# Fitting a nanobody to an acyl carrier protein

Oily side chains and carboxylates make opposite demands on a binder: the first gain from being buried, while the second resist losing water unless given a polar partner. The site on this acyl carrier protein from Flavobacteriaceae presented both, side by side on helices and a neighboring loop. All structures and binding outcomes here were computed, not measured.

Target sequence: MDTLKILDTIKDGLLDSIPNIAKEQIQLEAHLKNDLGIDSLSSMFFLTYLEDHIHGFEVNADTIEARHFNTLQTIYDYVLSELKVNTSVSVH

Starting nanobody: DVQLVESGGGLVQPGGSLRLSCAASGRTSSSGNMGWFRQAPGKEREFVVAILANFIVADAVSLEGRFTISRDNAKNTVYLQINSLRPEDTAVYYCASNLRIYPKGGRIKYKVHYWGQGTLVTVSS

Co-folded model of the target and the binder:
């Protein structure tokens, strides 16, 4: 699992889904709503992008929470956590 | 496979309200988003609203918030509340599961893995 490639893919997903943002705005502490302007429709576009571009990743309705959409860091951590569960084996 | 069964369609007066239900059975994805589409006579099927889990809701802006989706995960059922019904809301309403939606130049492109058979809503006056 290449975590830096996954992070870059997540950034590309935000760029694809949210109009009028630039890649330099997309830092780990950036708030998806307040800093980048994500809304409900762009959230659905974003999740579709991640499922299409991150092999083995699917959003899990039983684990995903609103807090995961707070920042780039929180959604990044969620994606990594779900990928580790999907492999069902060791982490690190 | 997933089976989707819509219910609740019918004939209503303008200004009225209607609640549609869609029960999912079979292998339902815990990750699957669910949503509603509609197809008016002579028009293409169009996106209405979708929900992921119980908190991410995306709707078509043109519908002015008159369409509210909710989900009961324990029953694998989604509901569509349609308020302030207008004659242009006359359509077959389709439940969808495992849908993906994409931006495309101001339009929404979509892929849907499972469709229901549809339920007819007729708004007449």
């Amino acid at each position: 699992m290449d975590t830096l490639k996954i992070l870059d893919t997540i950034k590309d997903g935000l760029l694809d889904s949210i109009p009028n943002i630039a890649k330099e705005q997309i830092q780990l502490e950036a708030h998806l709503k307040n800093d980048l302007g994500i809304d409900s429709l762009s959230s659905m576009f974003f999740l579709t992008y991640l499922e299409d571009h991150i092999h083995g990743f699917e959003v899990n309705a039983d684990t995903i929470e609103a807090r995961h959409f707070n920042t780039l860091q929180t959604i990044y951590d969620y994606v990594l956590s779900e990928l580790k569960v999907n492999t069902s084996v060791s982490v690190h | 496979d997933v089976q989707l069964v819509e219910s609740g369609g019918g004939l209503v007066q303008p200004g009225g309200s209607l609640r549609l239900s869609c029960a999912a059975s079979g292998r339902t994805s815990s990750s699957g988003n669910m949503g509603w589409f509609r197809q008016a006579p002579g028009k293409e099927r169009e996106f209405v609203v979708a929900i992921l889990a119980n908190f991410i809701v995306a709707d078509a802006v043109s519908l002015e918030g008159r369409f509210t989706i909710s989900r009961d995960n324990a029953k694998n059922t989604v509901y569509l509340q349609i308020n302030s019904l207008r004659p242009e809301d006359t359509a077959v309403y389709y439940c969808a599961s495992n849908l993906r939606i994409y931006p495309k130049g101001g339009r929404i492109k979509y892929k849907v893995h499972y469709w229901g058979q549809g339920t007819l809503v007729t708004v007449s006056s």

Residues are numbered sequentially along each chain, not by an antibody scheme. Mutations always refer to the binder, and each variant was compared with the parent sequence, the best design up to that point.

## The three CDRs at the interface

Given S31P and V57N, the model expected improved binding, and this variant became the parent sequence. In CDR1, P31 only grazed target V59 and A61, as serine had, and in CDR2, N57 kept the backbone hydrogen bond to target S40. The changes appeared elsewhere: binder G32 gained a backbone hydrogen bond with target V59, binder L52 moved from target M44 to F69, and binder R100 packed against target E51. Proline may have stiffened CDR1 in a useful shape, though neither mutation was tested alone.

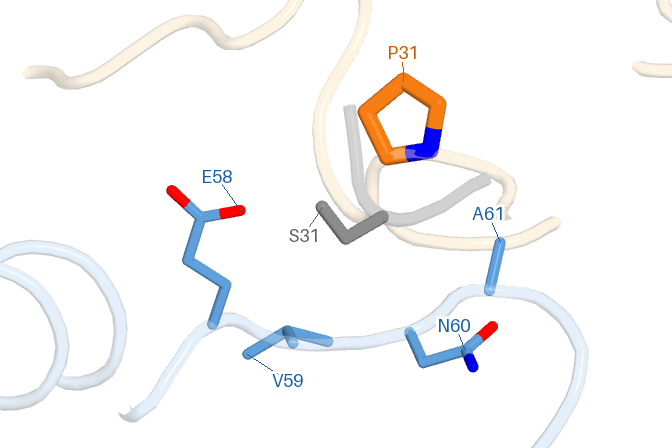
S31P near target V59 and A61, with the old side chain gray, the new one orange and target residues blue. Dashes in these pictures mark polar contacts in a single prediction; the discussion ignores those that don't recur across predictions.

Incorporating Y102S and I108L into CDR3 reduced predicted affinity. Y102 had rested on target T48 and D52 and hydrogen-bonded to D52, whereas serine merely brushed target F45. L108 gained packing on F45, apparently too little to compensate.

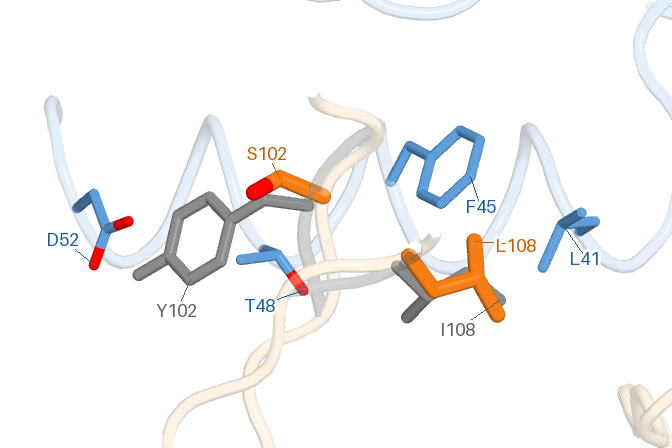
Y102S and I108L with target L41, F45, T48 and D52.

When F55G and P103N were introduced, modelled binding weakened sharply. In CDR2, the F55 ring had covered target I64, E65, A66 and F69, and glycine held none of them. N103 kept proline's packing on target F45 and added a hydrogen bond to the target D16 backbone. However, the pose shifted and CDR1 lost two backbone hydrogen bonds, suggesting that the ring had been an anchor.

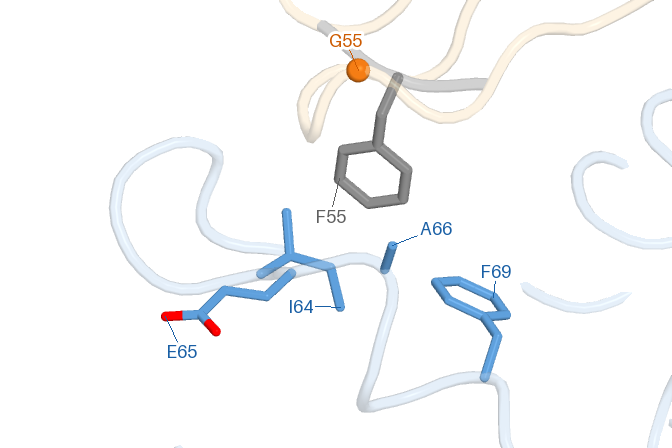
F55G beside target I64, E65, A66 and F69.

With G32E and Y102P, predicted binding fell steeply. No reliable pose emerged, so new contacts could not be read. Glutamate may have disturbed the backbone pairing of G32 with target V59, while proline lacked the ring and hydroxyl that had engaged target T48 and D52.

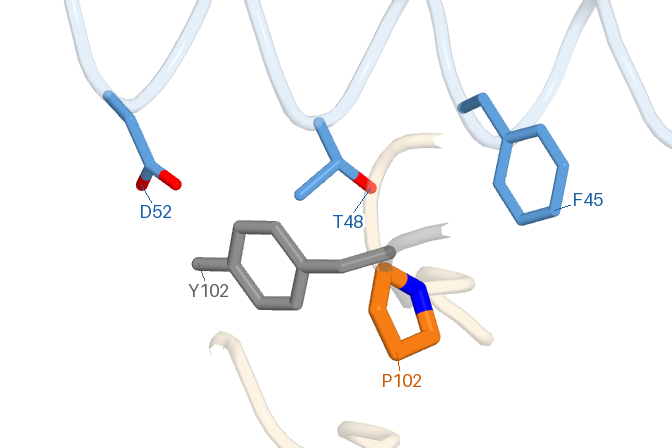
Y102P with target F45, T48 and D52.

## The target loop and the acidic edge

Given S30G and N98H, the model expected diminished binding. In CDR1, S30 had paired backbones with target A61, packed against it and hydrogen-bonded to target D62. Glycine, more flexible and without a hydroxyl, only skimmed target E58 and V59, and binder A53 also left A61. In CDR3, H98 gave up what had been a marginal contact with E58.

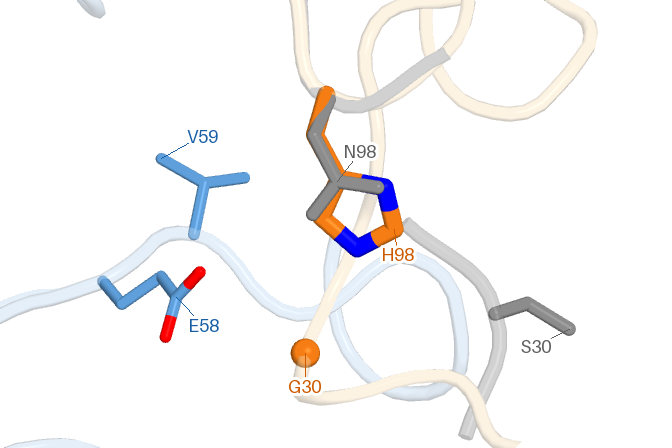
S30G and N98H near target E58 and V59, with the old binder laid onto the new pose.

Incorporating N57K and Y102D lowered predicted affinity. K57 lost the backbone hydrogen bond to target S40, and D102 made no lasting contact, plausibly because a short carboxylate suited neither packing on target T48 nor approaching target D52. A new salt bridge from binder R27 to target E58 did not rescue the variant.

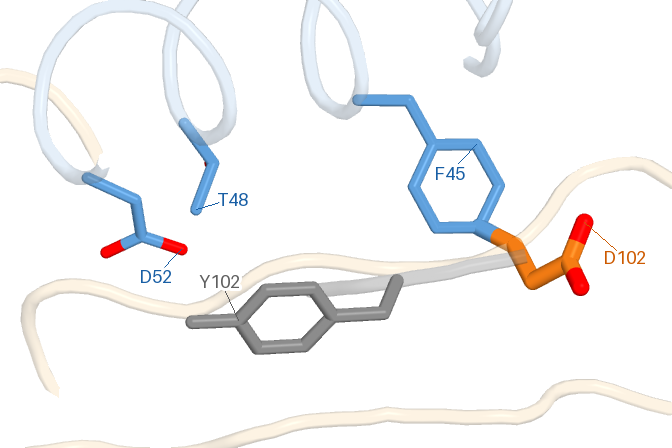
Y102D with target F45, T48 and D52.

Once F55L and Y102L were introduced, computed binding became much weaker. L55 still reached target I64 and E65 but missed A66 and F69, while L102 abandoned target T48 and D52 for a faint contact with F45. Hydrophobic character alone seemed unable to replace this pair of aromatic rings.

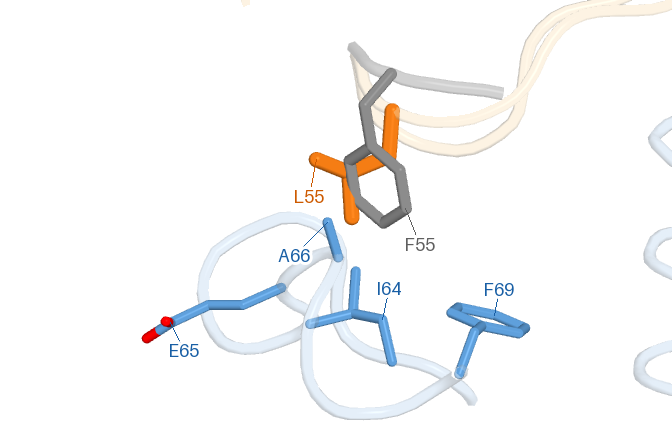
F55L beside target I64, E65, A66 and F69.

Making N57Y and Y102Q sent predicted binding down. Y57, like lysine before it, lost the hydrogen bond to target S40, perhaps because large side chains displaced the backbone. Q102 could donate hydrogen bonds in principle, but it scarcely reached target D52 and left T48 uncovered.

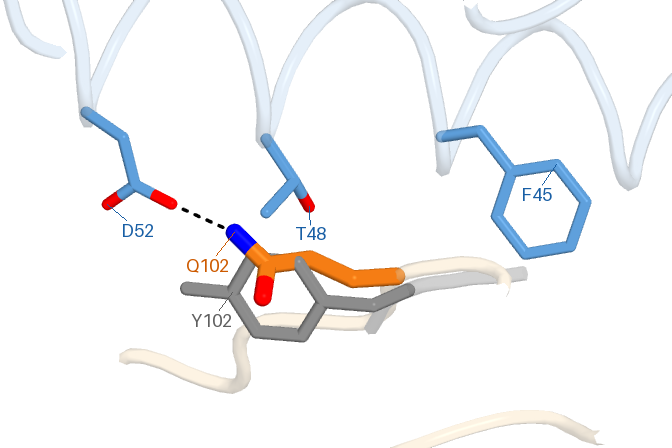
Y102Q with target F45, T48 and D52.

## The helical face around target M44 and F45

Given P31S and P103R, the model expected weaker binding. R103 kept the packing on target F45 and added a hydrogen bond to the target D16 backbone. S31 itself made only slight contacts, but the three interactions gained in the first variant, through binder G32, L52 and R100, all disappeared. This supported an indirect shaping role for P31, although R103 could also have contributed.

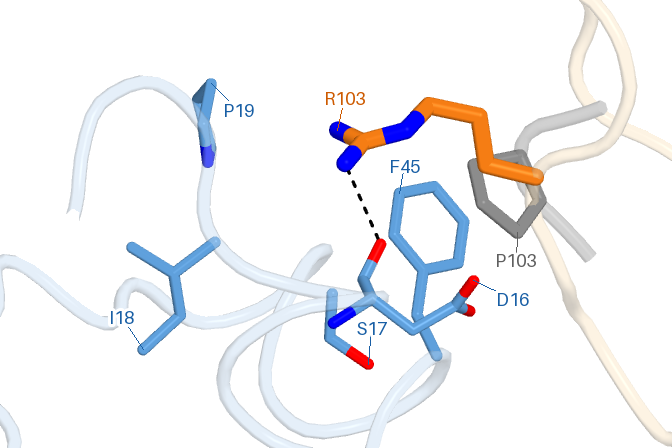
P103R with target D16, S17, I18, P19 and F45.

Incorporating S30P and L52K reduced modelled affinity. P30, with neither an amide hydrogen nor a hydroxyl, lost hold of target A61 and D62, and binder G32 lost its bond to target V59. In CDR2, L52 had packed on target L47 and F69. Lysine instead lay along M44, L47 and V59 and formed a salt bridge with E51, which apparently did not repay the losses.

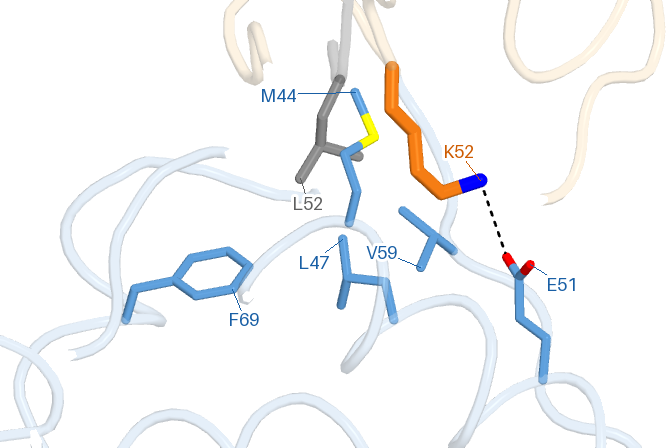
L52K among target M44, L47, E51, V59 and F69.

When I101L and P103L were introduced into CDR3, predicted binding weakened. L101 preserved the packing on target M44 and F45 and the backbone hydrogen bond to T48, and L103 still rested on F45. These local contacts did not explain the result, although binder S30 lost its backbone bond to target A61 and binder Y102 its packing on target D52.

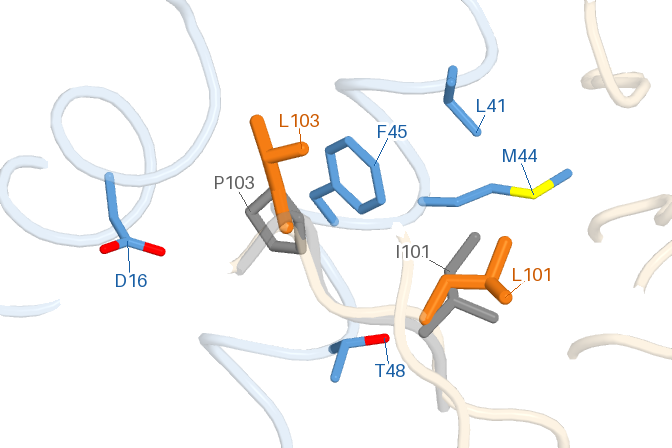
I101L and P103L with target D16, L41, M44, F45 and T48.

With N33I and P103N, predicted binding rose greatly, and this variant became the parent sequence. In CDR1, N33 had hardly touched target M44 and T48. Isoleucine packed on M44, and binder L52 regained contact with it too, while N103 continued to rest on target F45. Covering methionine with hydrocarbon in place of an amide was a plausible source of the gain, but the two mutations were not separated.

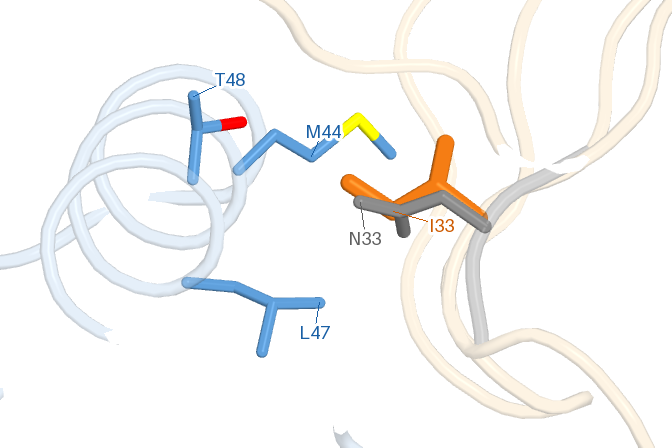
N33I with target M44, L47 and T48.

## The target F69 patch and its surroundings

Given F55G and N57T, the model expected greatly diminished binding. T57 preserved the backbone hydrogen bond to target S40, but glycine again vacated target I64, E65, A66 and F69, and binder I56 also slipped off F69. Two large losses with different accompanying mutations pointed toward the missing ring.

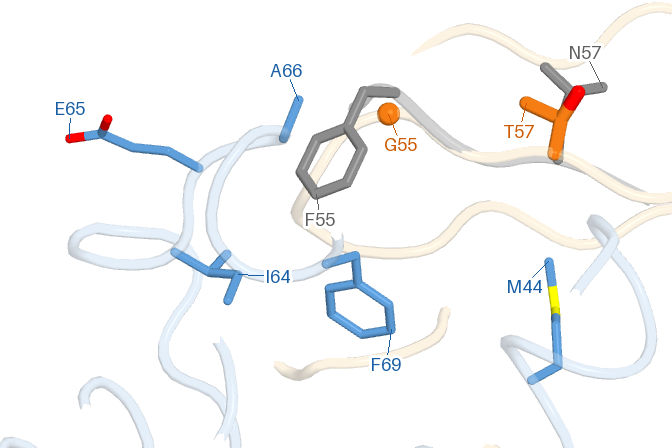
F55G and N57T with target M44, I64, E65, A66 and F69.

Incorporating G32Y and F55D cut predicted affinity severely. G32 had only grazed target V59 in this parent sequence. Tyrosine packed on target E51, but binder S30 came away from target A61. D55 kept just a trace of contact with target A66, and its charge was probably ill suited to a largely nonpolar patch bordered by E65.

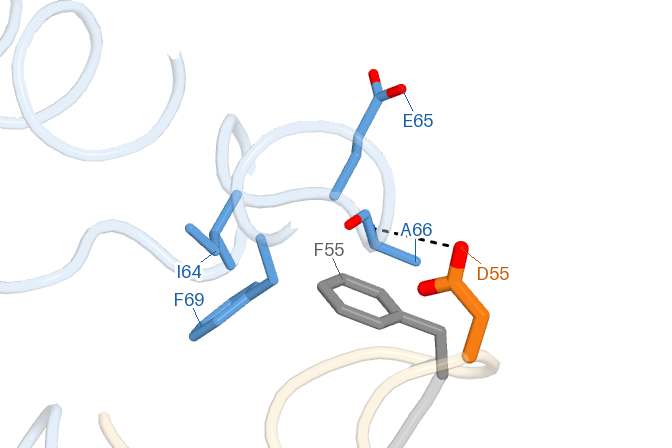
F55D beside target I64, E65, A66 and F69.

When R100K and I101V were introduced into CDR3, computed binding improved, and both were carried forward. K100 retained arginine's salt bridges with target E51 and D52 and its packing on T48, though not its packing on E51. V101 kept all of isoleucine's contacts. The smaller side chains may have let the binder settle differently: framework N73 now met target A61 and binder L52 reached target S43, while binder A58 left target L41.

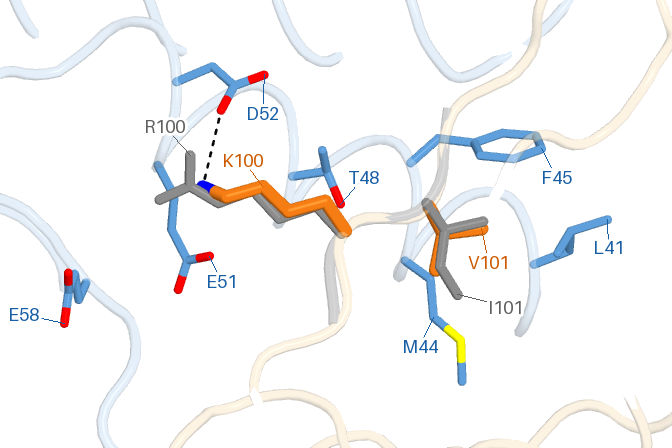
R100K and I101V with target L41, M44, F45, T48, E51, D52 and E58.

Making S30L and F55P brought predicted binding down. L30 kept the backbone bond to target A61 but lost the packing there and, lacking a hydroxyl, the bond to D62. Of the four target residues under F55, proline retained only A66. The rest of CDR2 loosened too, with binder L52 leaving target F69 and binder N57 losing its bond to target S40.

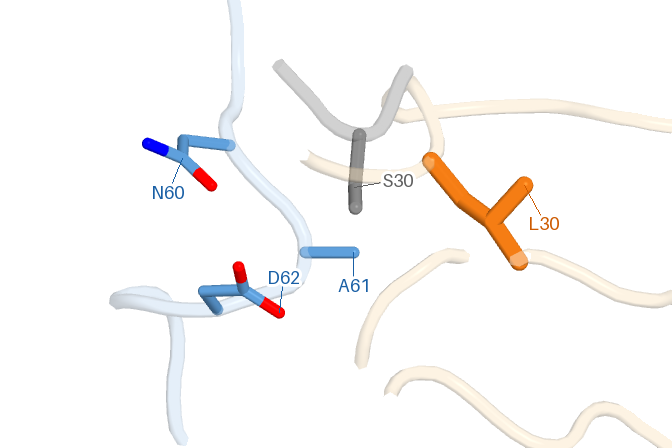
S30L beside target N60, A61 and D62.

## What this target wants from a binder

The best design carried S31P, N33I, V57N, R100K, I101V and P103N. It had a confidently modelled interface and was predicted to bind far better than the starting nanobody.

Final nanobody: DVQLVESGGGLVQPGGSLRLSCAASGRTSSPGIMGWFRQAPGKEREFVVAILANFINADAVSLEGRFTISRDNAKNTVYLQINSLRPEDTAVYYCASNLKVYNKGGRIKYKVHYWGQGTLVTVSS

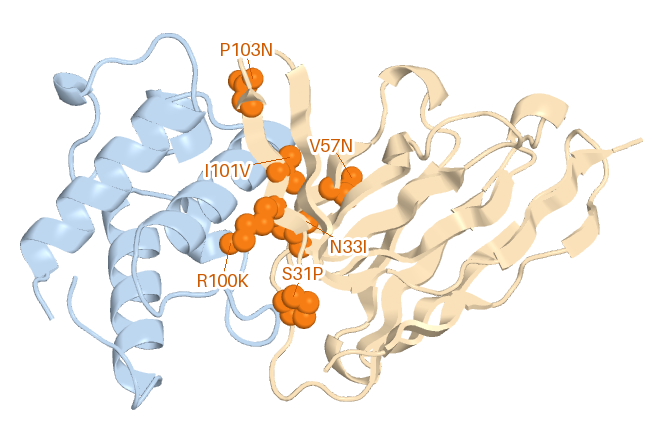
The final complex, with the target pale blue, the binder pale orange and side chains that differ from the start as orange spheres.

Because mutations came in pairs, individual preferences remain inferences. The predictions favored a nonpolar center, with binder I33, L52 and V101 around target M44, and phenylalanine at binder position 55 across target I64, E65, A66 and F69. At the acidic edge, they favored a cation at binder position 100 facing target E51 and D52, and tyrosine at 102 to cover T48 while hydrogen-bonding to D52.

Along the target loop, the predictions favored binder S30, which bonded to both A61 and D62, followed by proline and glycine. A modest side chain at binder position 57 preserved the backbone bond to target S40, and every residue tried at 103 packed on target F45.

The changes to avoid were replacing binder F55 or Y102 with nonaromatic residues, giving up S30, and adding bulk at 32 or 57. Every variant that did so was predicted to bind less well, even when it gained a salt bridge elsewhere.